Side-chain substitutions in an antibody Fv against a PadR domain protein

The target is a transcription regulator PadR N-terminal domain-containing protein from Bacillota: MPKKQLDTLTEPMYYTLIALMTPKCGIEITEFVRDLTQGRVRLVPGTLYAILSKFESEALIDEVMLEGRKRIYQITEKGKVMLMEEHQRLETMLKEGEIGLKMQKGDSL

The starting Fv, with VH and VL each numbered sequentially: VH: QVQLVQSGAEVKKPGSSVKVSCKASGGSLSKYLIHWVRQAPGQGLEWMGEIYEKYGKIDYNQRFKGRVTITADESTSTAYMELSSLRSEDTAVYYCARDGQDYDGEALAIWGQGTLVTVSS VL: DIVMTQTPLSLSVTPGQPASISCRSSQSHSSSSSSYQLHWYLQKPGQSPQLLIYEVEYRESGVPDRFSGSGSGTDFTLKISRVEAEDVGVYYCMQDDDDTITFGQGTKLEIK

Folding the sequences together gives this model.
């Protein structure tokens, strides 16, 4: 299948990119996301690999060093821009959603 | 799809050297850990060493230190393992293997077909 | 140096029956991350080894779900819930101890 450039981030992708604001290996990403989300978001290795491969192909992250045999990744400047844009998109959707969620009760002036 | 294709079988005399090649088709070698593993007839697997060309990192199993030289040529996407001062107990199938990138470290997801090296007097 | 000890060394199983292979490390790694660096391989007759299970418990792509791995510390297990004829071969565990990579001695699985 032809590769497509990312438009938005899935929830696992969003949190993976957040984790890589500082250098991490795969296990550290999994642990960080688990701890940050208190277990709500779980990154199994197969899913994490697919995300890291996609992010690397899109130049959103780089492999920056090797620690023993563990690859260490970090977000790029392009990745930070995408992350900030996604954060803004989610904030906008939240605000718009709040308007919609209140429509049934706001008939009184 | 990446494949590792190794050089053909070799017959060597004791005291000589052998150099086995491992060529990656459909991909680069420099971004991956490339390992060498051998298997004597009827025996198990024995790790010999590794190279990570991107970082210039080469590590050897101490059992082979001084006899094994691992190199790579990025322009041809080929890794090499040279074993010197051959003895009859070096008769084995020699494999190259590459990690799978989705693992922390050394899970050997892709293997070459193996190269039989026979050392006979 | 770490020694990886597999038991049994040979296993003969009736098709459809379960099988279990144990792998024991002679030393605990200096960190808990060492338990994440335990992998299982199958070498079918006349073939190169193939990765089955990585990081103790995760199946490699294309590996049937009848294969499972478990364990921690120094003791690890590969289980096959229902052995099939295509499962014949030699099974190896492998551990990374930060310096070297060490294989178990292998477990030959045959069909009765």

All structures and effects described here are computed from predictions of the binding interface, and none is measured.

The first mutant is VH D102H, in CDR-H3, where the aspartate rests against target Y49. The substitution is computed to be favorable relative to the starting Fv, and the mutant becomes the reference, the design on which further changes are made and judged. The histidine only grazes Y49, so closer packing does not explain the gain. Removing a negative charge from beside an aromatic ring may be what helps.

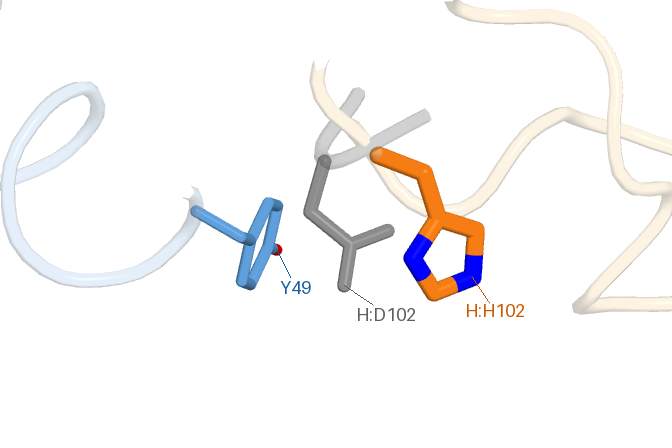
VH D102H beside target Y49, with the old side chain in gray, the new one in orange and target residues in blue. In every panel, a dashed line is a polar contact in that particular model; the text goes by what most predictions agree on, which may be fewer bonds.

VL Y58F removes the hydroxyl from a CDR-L2 tyrosine that lies against target P45. The computed effect is neutral, and the tyrosine stays. Phenylalanine meets P45 in the same way, which suggests that the ring makes this contact and the hydroxyl adds little.

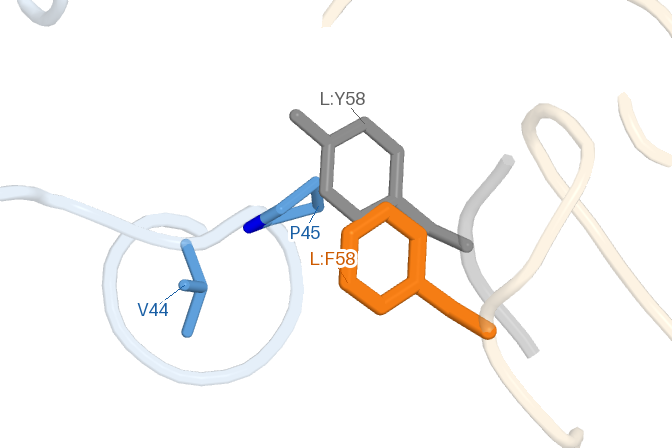
VL Y58F with target V44 and P45.

In CDR-H2, VH E50L replaces a glutamate that both touches target R69 and forms a salt bridge with it. Predicted binding is about the same, and the reference stands. Leucine keeps the contact but cannot pair with the charge, while VH D59 takes up a salt bridge to R69. This second acid may compensate for the one removed.

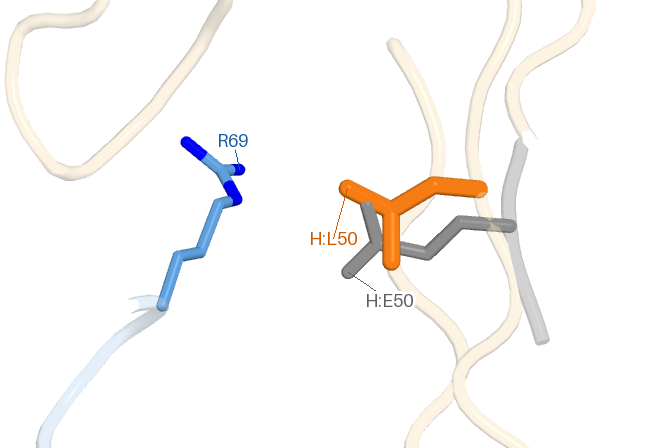
VH E50L with target R69.

VH E106Q turns a CDR-H3 glutamate, also in contact with target R69, into its amide. This change is computed to be favorable and enters the reference. The glutamine remains against R69. In CDR-L3, VL D96 loses its salt bridge to that arginine, and both it and VL D98 gain backbone hydrogen bonds with it. Several binder acids surround R69, so neutralizing one plausibly eases repulsion among them and lets the loops settle.

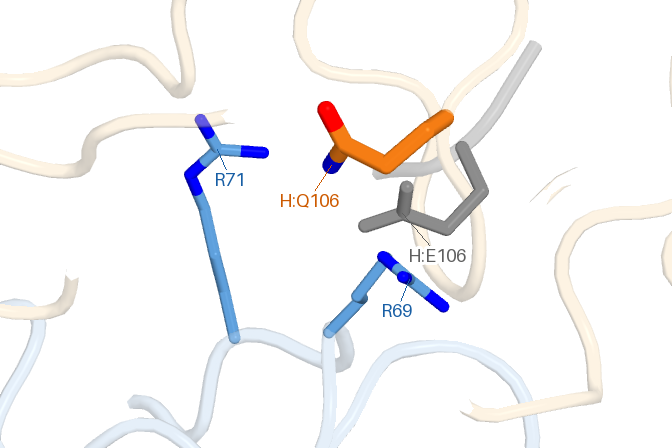
VH E106Q with target R69 and R71.

VH Y103S shortens a CDR-H3 tyrosine that spreads over target G26, P45, L48, Y49 and L52. The mutant is computed to be level with the reference and is not kept. Serine retains only a slight contact with Y49. The neighboring VH D104 gains hydrogen bonds to Y49 and shifts its packing from target I27 to C25, while VH K31 loses a backbone hydrogen bond with target R71. The new polar contacts may offset the loss of the ring.

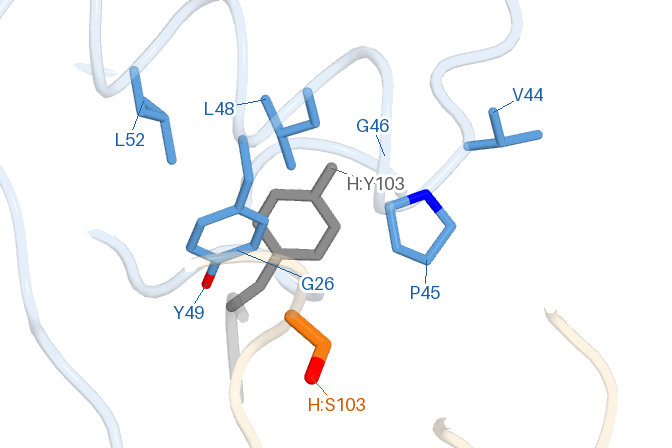
VH Y103S with target G26, P45, L48, Y49 and L52 among the residues drawn.

VH Y103V puts a small branched side chain in place of the same tyrosine on the same patch. The substitution is computed to be neutral, so tyrosine remains in the reference. Valine reaches target G26, L48, Y49 and L52, though not P45. Together with the serine result, this implies that the broad contact of the ring brings little net benefit.

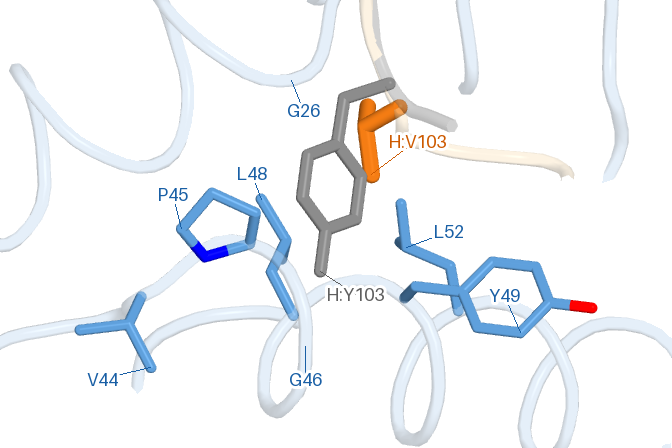
VH Y103V at the target patch that includes G26, P45, L48, Y49 and L52.

In CDR-H1, VH Y32H alters a tyrosine that only brushes target R71. No appreciable change is computed, and the reference is retained. Histidine is just as marginal a partner for R71, as expected of a position at the fringe of the interface.

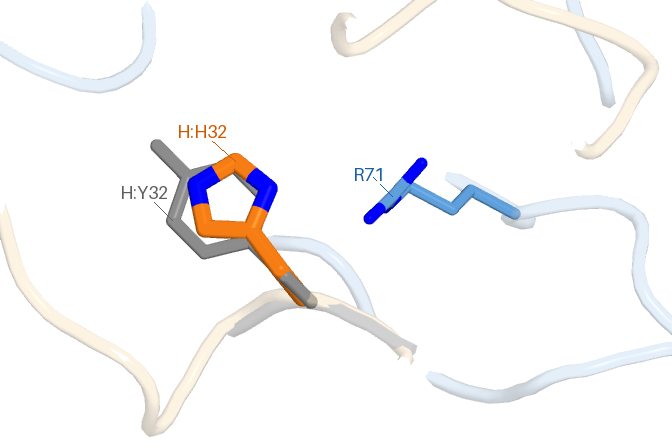
VH Y32H with target R71.

VH L33F+Y55F+Y103S involves all three VH loops. In the reference, VH L33 touches target R69, and VH Y103 covers the patch around target Y49. VH Y55 lies along target E63, M65 and L66, with hydrogen bonds to E63 and the backbone of M65. The combination is computed to be favorable, and all three substitutions are carried forward.

VH F33 now spans target L66, R69 and R71. VH F55 gives up the hydrogen bonds but extends its contact along the target strand to V64, and VH S103 merely skims target P45 and Y49. Elsewhere, VH Y52 closes against target E63, VH Q101 meets target R71 and hydrogen bonds to Y73, and VH D104 no longer packs against target I27. A phenyl ring suits both leucine and the long, flat-ended side chain of arginine, so better packing is a likely source of the gain. Y103S is neutral by itself, which points toward the phenylalanines, but neither is tested alone and the three changes may act together.

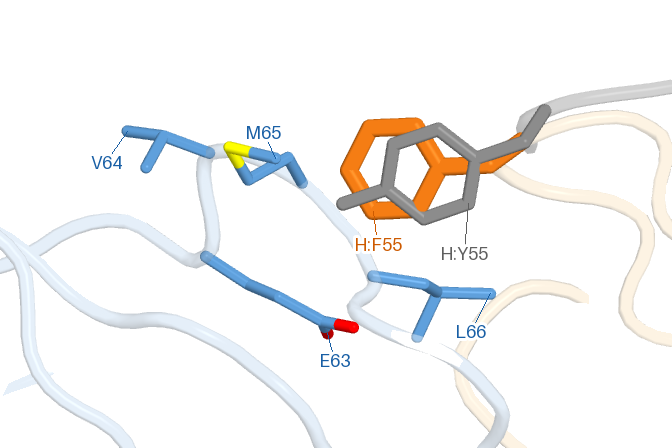
VH Y55F with target E63, V64, M65 and L66.

VH F33E places an acid where the ring lies against target L66, R69 and R71. The computed effect is strongly unfavorable, and phenylalanine stays. Glutamate loses L66 and scarcely reaches the arginines, forming a salt bridge with neither. The hydrogen bond from VH Q101 to target Y73 disappears, and VH K57 comes close to the like charge of R69. A new salt bridge from VH K54 to target D62 does not make up for these changes. Despite the positive charges nearby, the site appears to need nonpolar bulk.

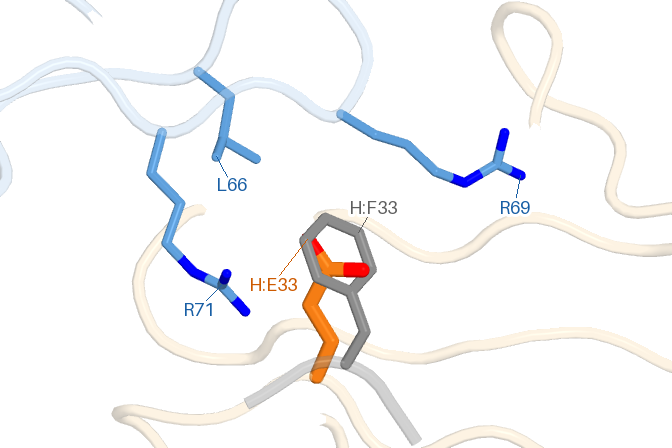
VH F33E with target L66, R69 and R71.

The mutant VH H102F + VH S103I + VL D98M makes three lightly engaged positions more hydrophobic. The histidine is at the edge of target P45, G46 and Y49, the serine skims P45 and Y49, and the aspartate brushes target R69. Together the substitutions are computed to be unfavorable, and none is adopted. Both new VH residues press against Y49, while the methionine makes only glancing contact with target G68 and R69. VH D104 loses its hydrogen bond to Y49 as VL E55 gains one, and VH Q101 trades target Y73 for E56. Added bulk around Y49 may disturb a better polar arrangement, although no single substitution can be blamed.

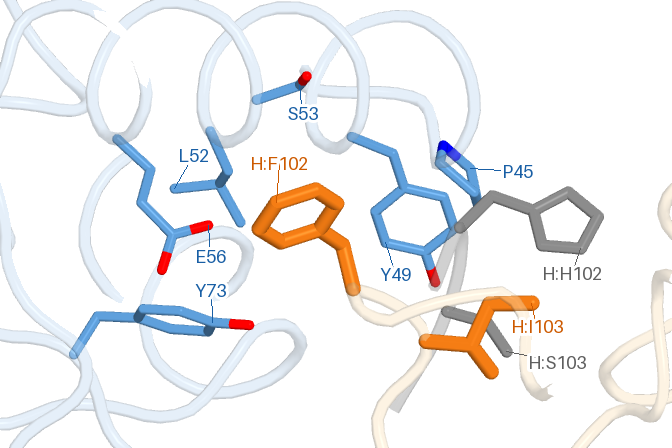
VH H102F+S103I with target P45, Y49, L52, S53, E56 and Y73.

VH D99G + VH S103I + VL D99A replaces the CDR-H3 aspartate that forms a salt bridge with target R71, the serine near target P45 and Y49, and a CDR-L3 aspartate that grazes target R69. This set is computed to be unfavorable, leaving the reference unchanged. The isoleucine fits against target G26, Y49 and L52, and the alanine has a backbone hydrogen bond with R69. The glycine, however, makes no lasting contact, and R71 also loses its packing with VH F33 and Q101 and its hydrogen bond with VH Y52. Release of R71 is the most plausible cause, though the glycine is not examined separately.

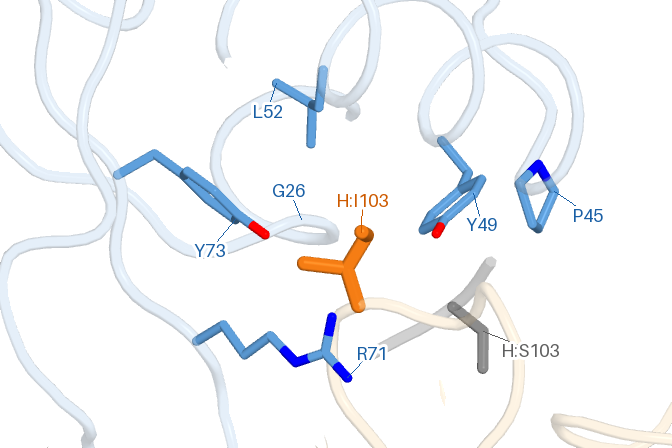
VH S103I with target G26, P45, Y49, L52, R71 and Y73.

VH K54R exchanges one basic residue for another in CDR-H2, where the lysine hydrogen bonds to the backbone of target E63. Computed binding hardly moves, and lysine is kept. The arginine forms salt bridges with target E56 and E63, so the contacts alone do not explain the result. The cost of taking charged groups out of water may cancel what the pairs provide.

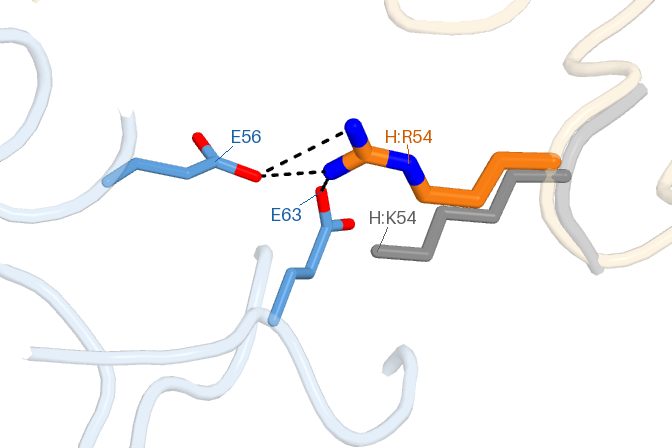
VH K54R with target E56 and E63.

VL S33D adds a charge to CDR-L1, at a serine with no persistent target contact. It is computed to be neutral and is set aside. The aspartate just reaches target I27 and K70, and VL T100 gains a backbone hydrogen bond with target R69. No salt bridge forms with K70, and the approach is probably too loose to matter.

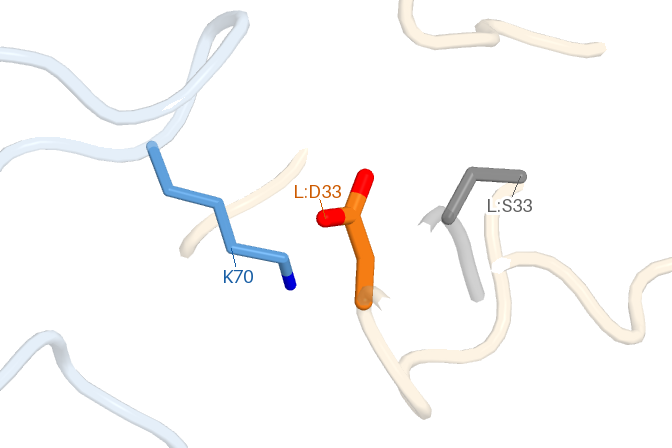
VL S33D with target K70.

In the same loop, VL S31E replaces another serine that has no stable partner on the target. The prediction is essentially unchanged, as is the reference. Glutamate likewise finds no partner, which probably accounts for the indifference. Contacts gained by VL Y36 with target I27 and by VL T100 with target R69 bring no evident benefit.

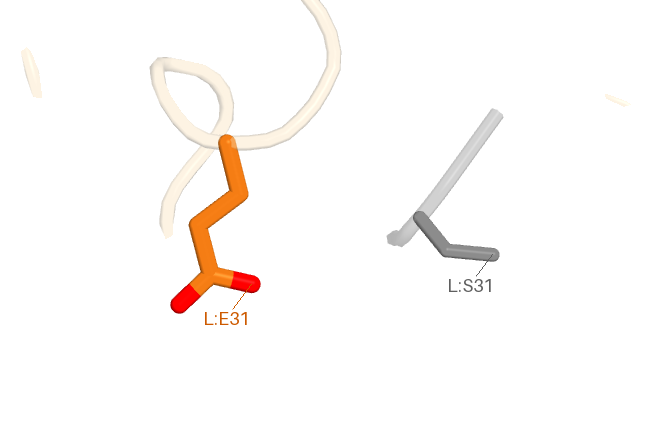
VL S31E, with the old binder laid onto the new pose and no target residue near enough to be drawn.

VH E50Q neutralizes the glutamate that lies against target R69 and pairs with its charge. The substitution is computed to be neither favorable nor unfavorable, and glutamate stays. Glutamine holds R69 through a hydrogen bond, while VL Y58 loses contact with target V44. As with leucine at this position, the salt bridge seems dispensable when R69 has other partners.

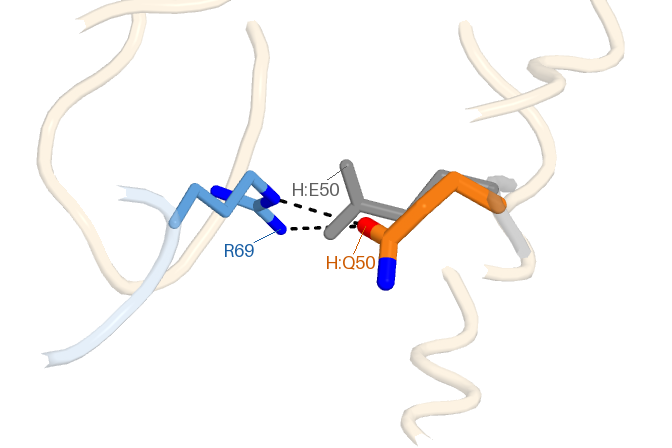
VH E50Q with target R69.

The best design overall carries VH L33F+Y55F+D102H+Y103S+E106Q, with VL unchanged. It is computed to be far more favorable than the starting Fv, and its interface is predicted with confidence.

Its sequence: VH: QVQLVQSGAEVKKPGSSVKVSCKASGGSLSKYFIHWVRQAPGQGLEWMGEIYEKFGKIDYNQRFKGRVTITADESTSTAYMELSSLRSEDTAVYYCARDGQHSDGQALAIWGQGTLVTVSS VL: DIVMTQTPLSLSVTPGQPASISCRSSQSHSSSSSSYQLHWYLQKPGQSPQLLIYEVEYRESGVPDRFSGSGSGTDFTLKISRVEAEDVGVYYCMQDDDDTITFGQGTKLEIK

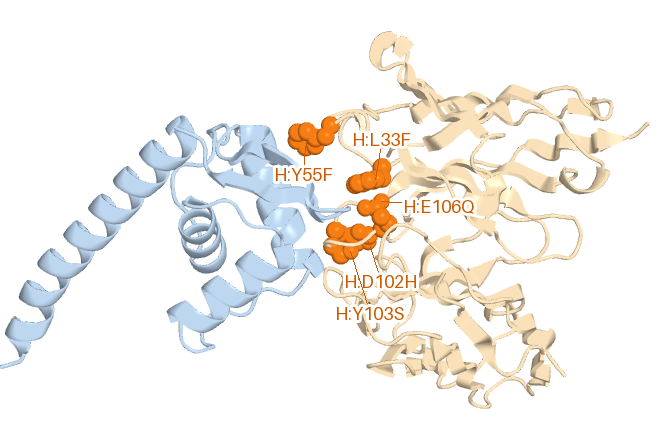
The whole final complex, with the target in pale blue, the binder in pale orange and the side chains that differ from the start as orange spheres.

The predictions favor a binder that covers the target strand from E63 to L66 and holds both R69 and R71. Aromatic side chains at VH 33, 52 and 55 supply the packing, with the hydroxyl of VH Y52 bonding to target E63 and R71. An aspartate at VH 99 pairs with R71, and a glutamine at VH 101 lies against it while bonding to target Y73. On the adjoining surface, VH D104 hydrogen bonds to target Y49 and the backbone of G26 and I27, and a ring at VL 58 covers target P45.

Additional negative charge is not rewarded simply because the target presents arginines. The predictions prefer glutamine to glutamate at VH 106 and histidine to aspartate at VH 102, and they accept an uncharged residue at VH 50. VH 103 can be small, and the changes tried at VH 32, VH 54 and in CDR-L1 make little difference. What they disfavor most is an acid in place of the ring at VH 33. On the less direct evidence of combined substitutions, they also argue against removing the aspartate at VH 99 or crowding target Y49 with hydrophobic side chains at VH 102 and 103.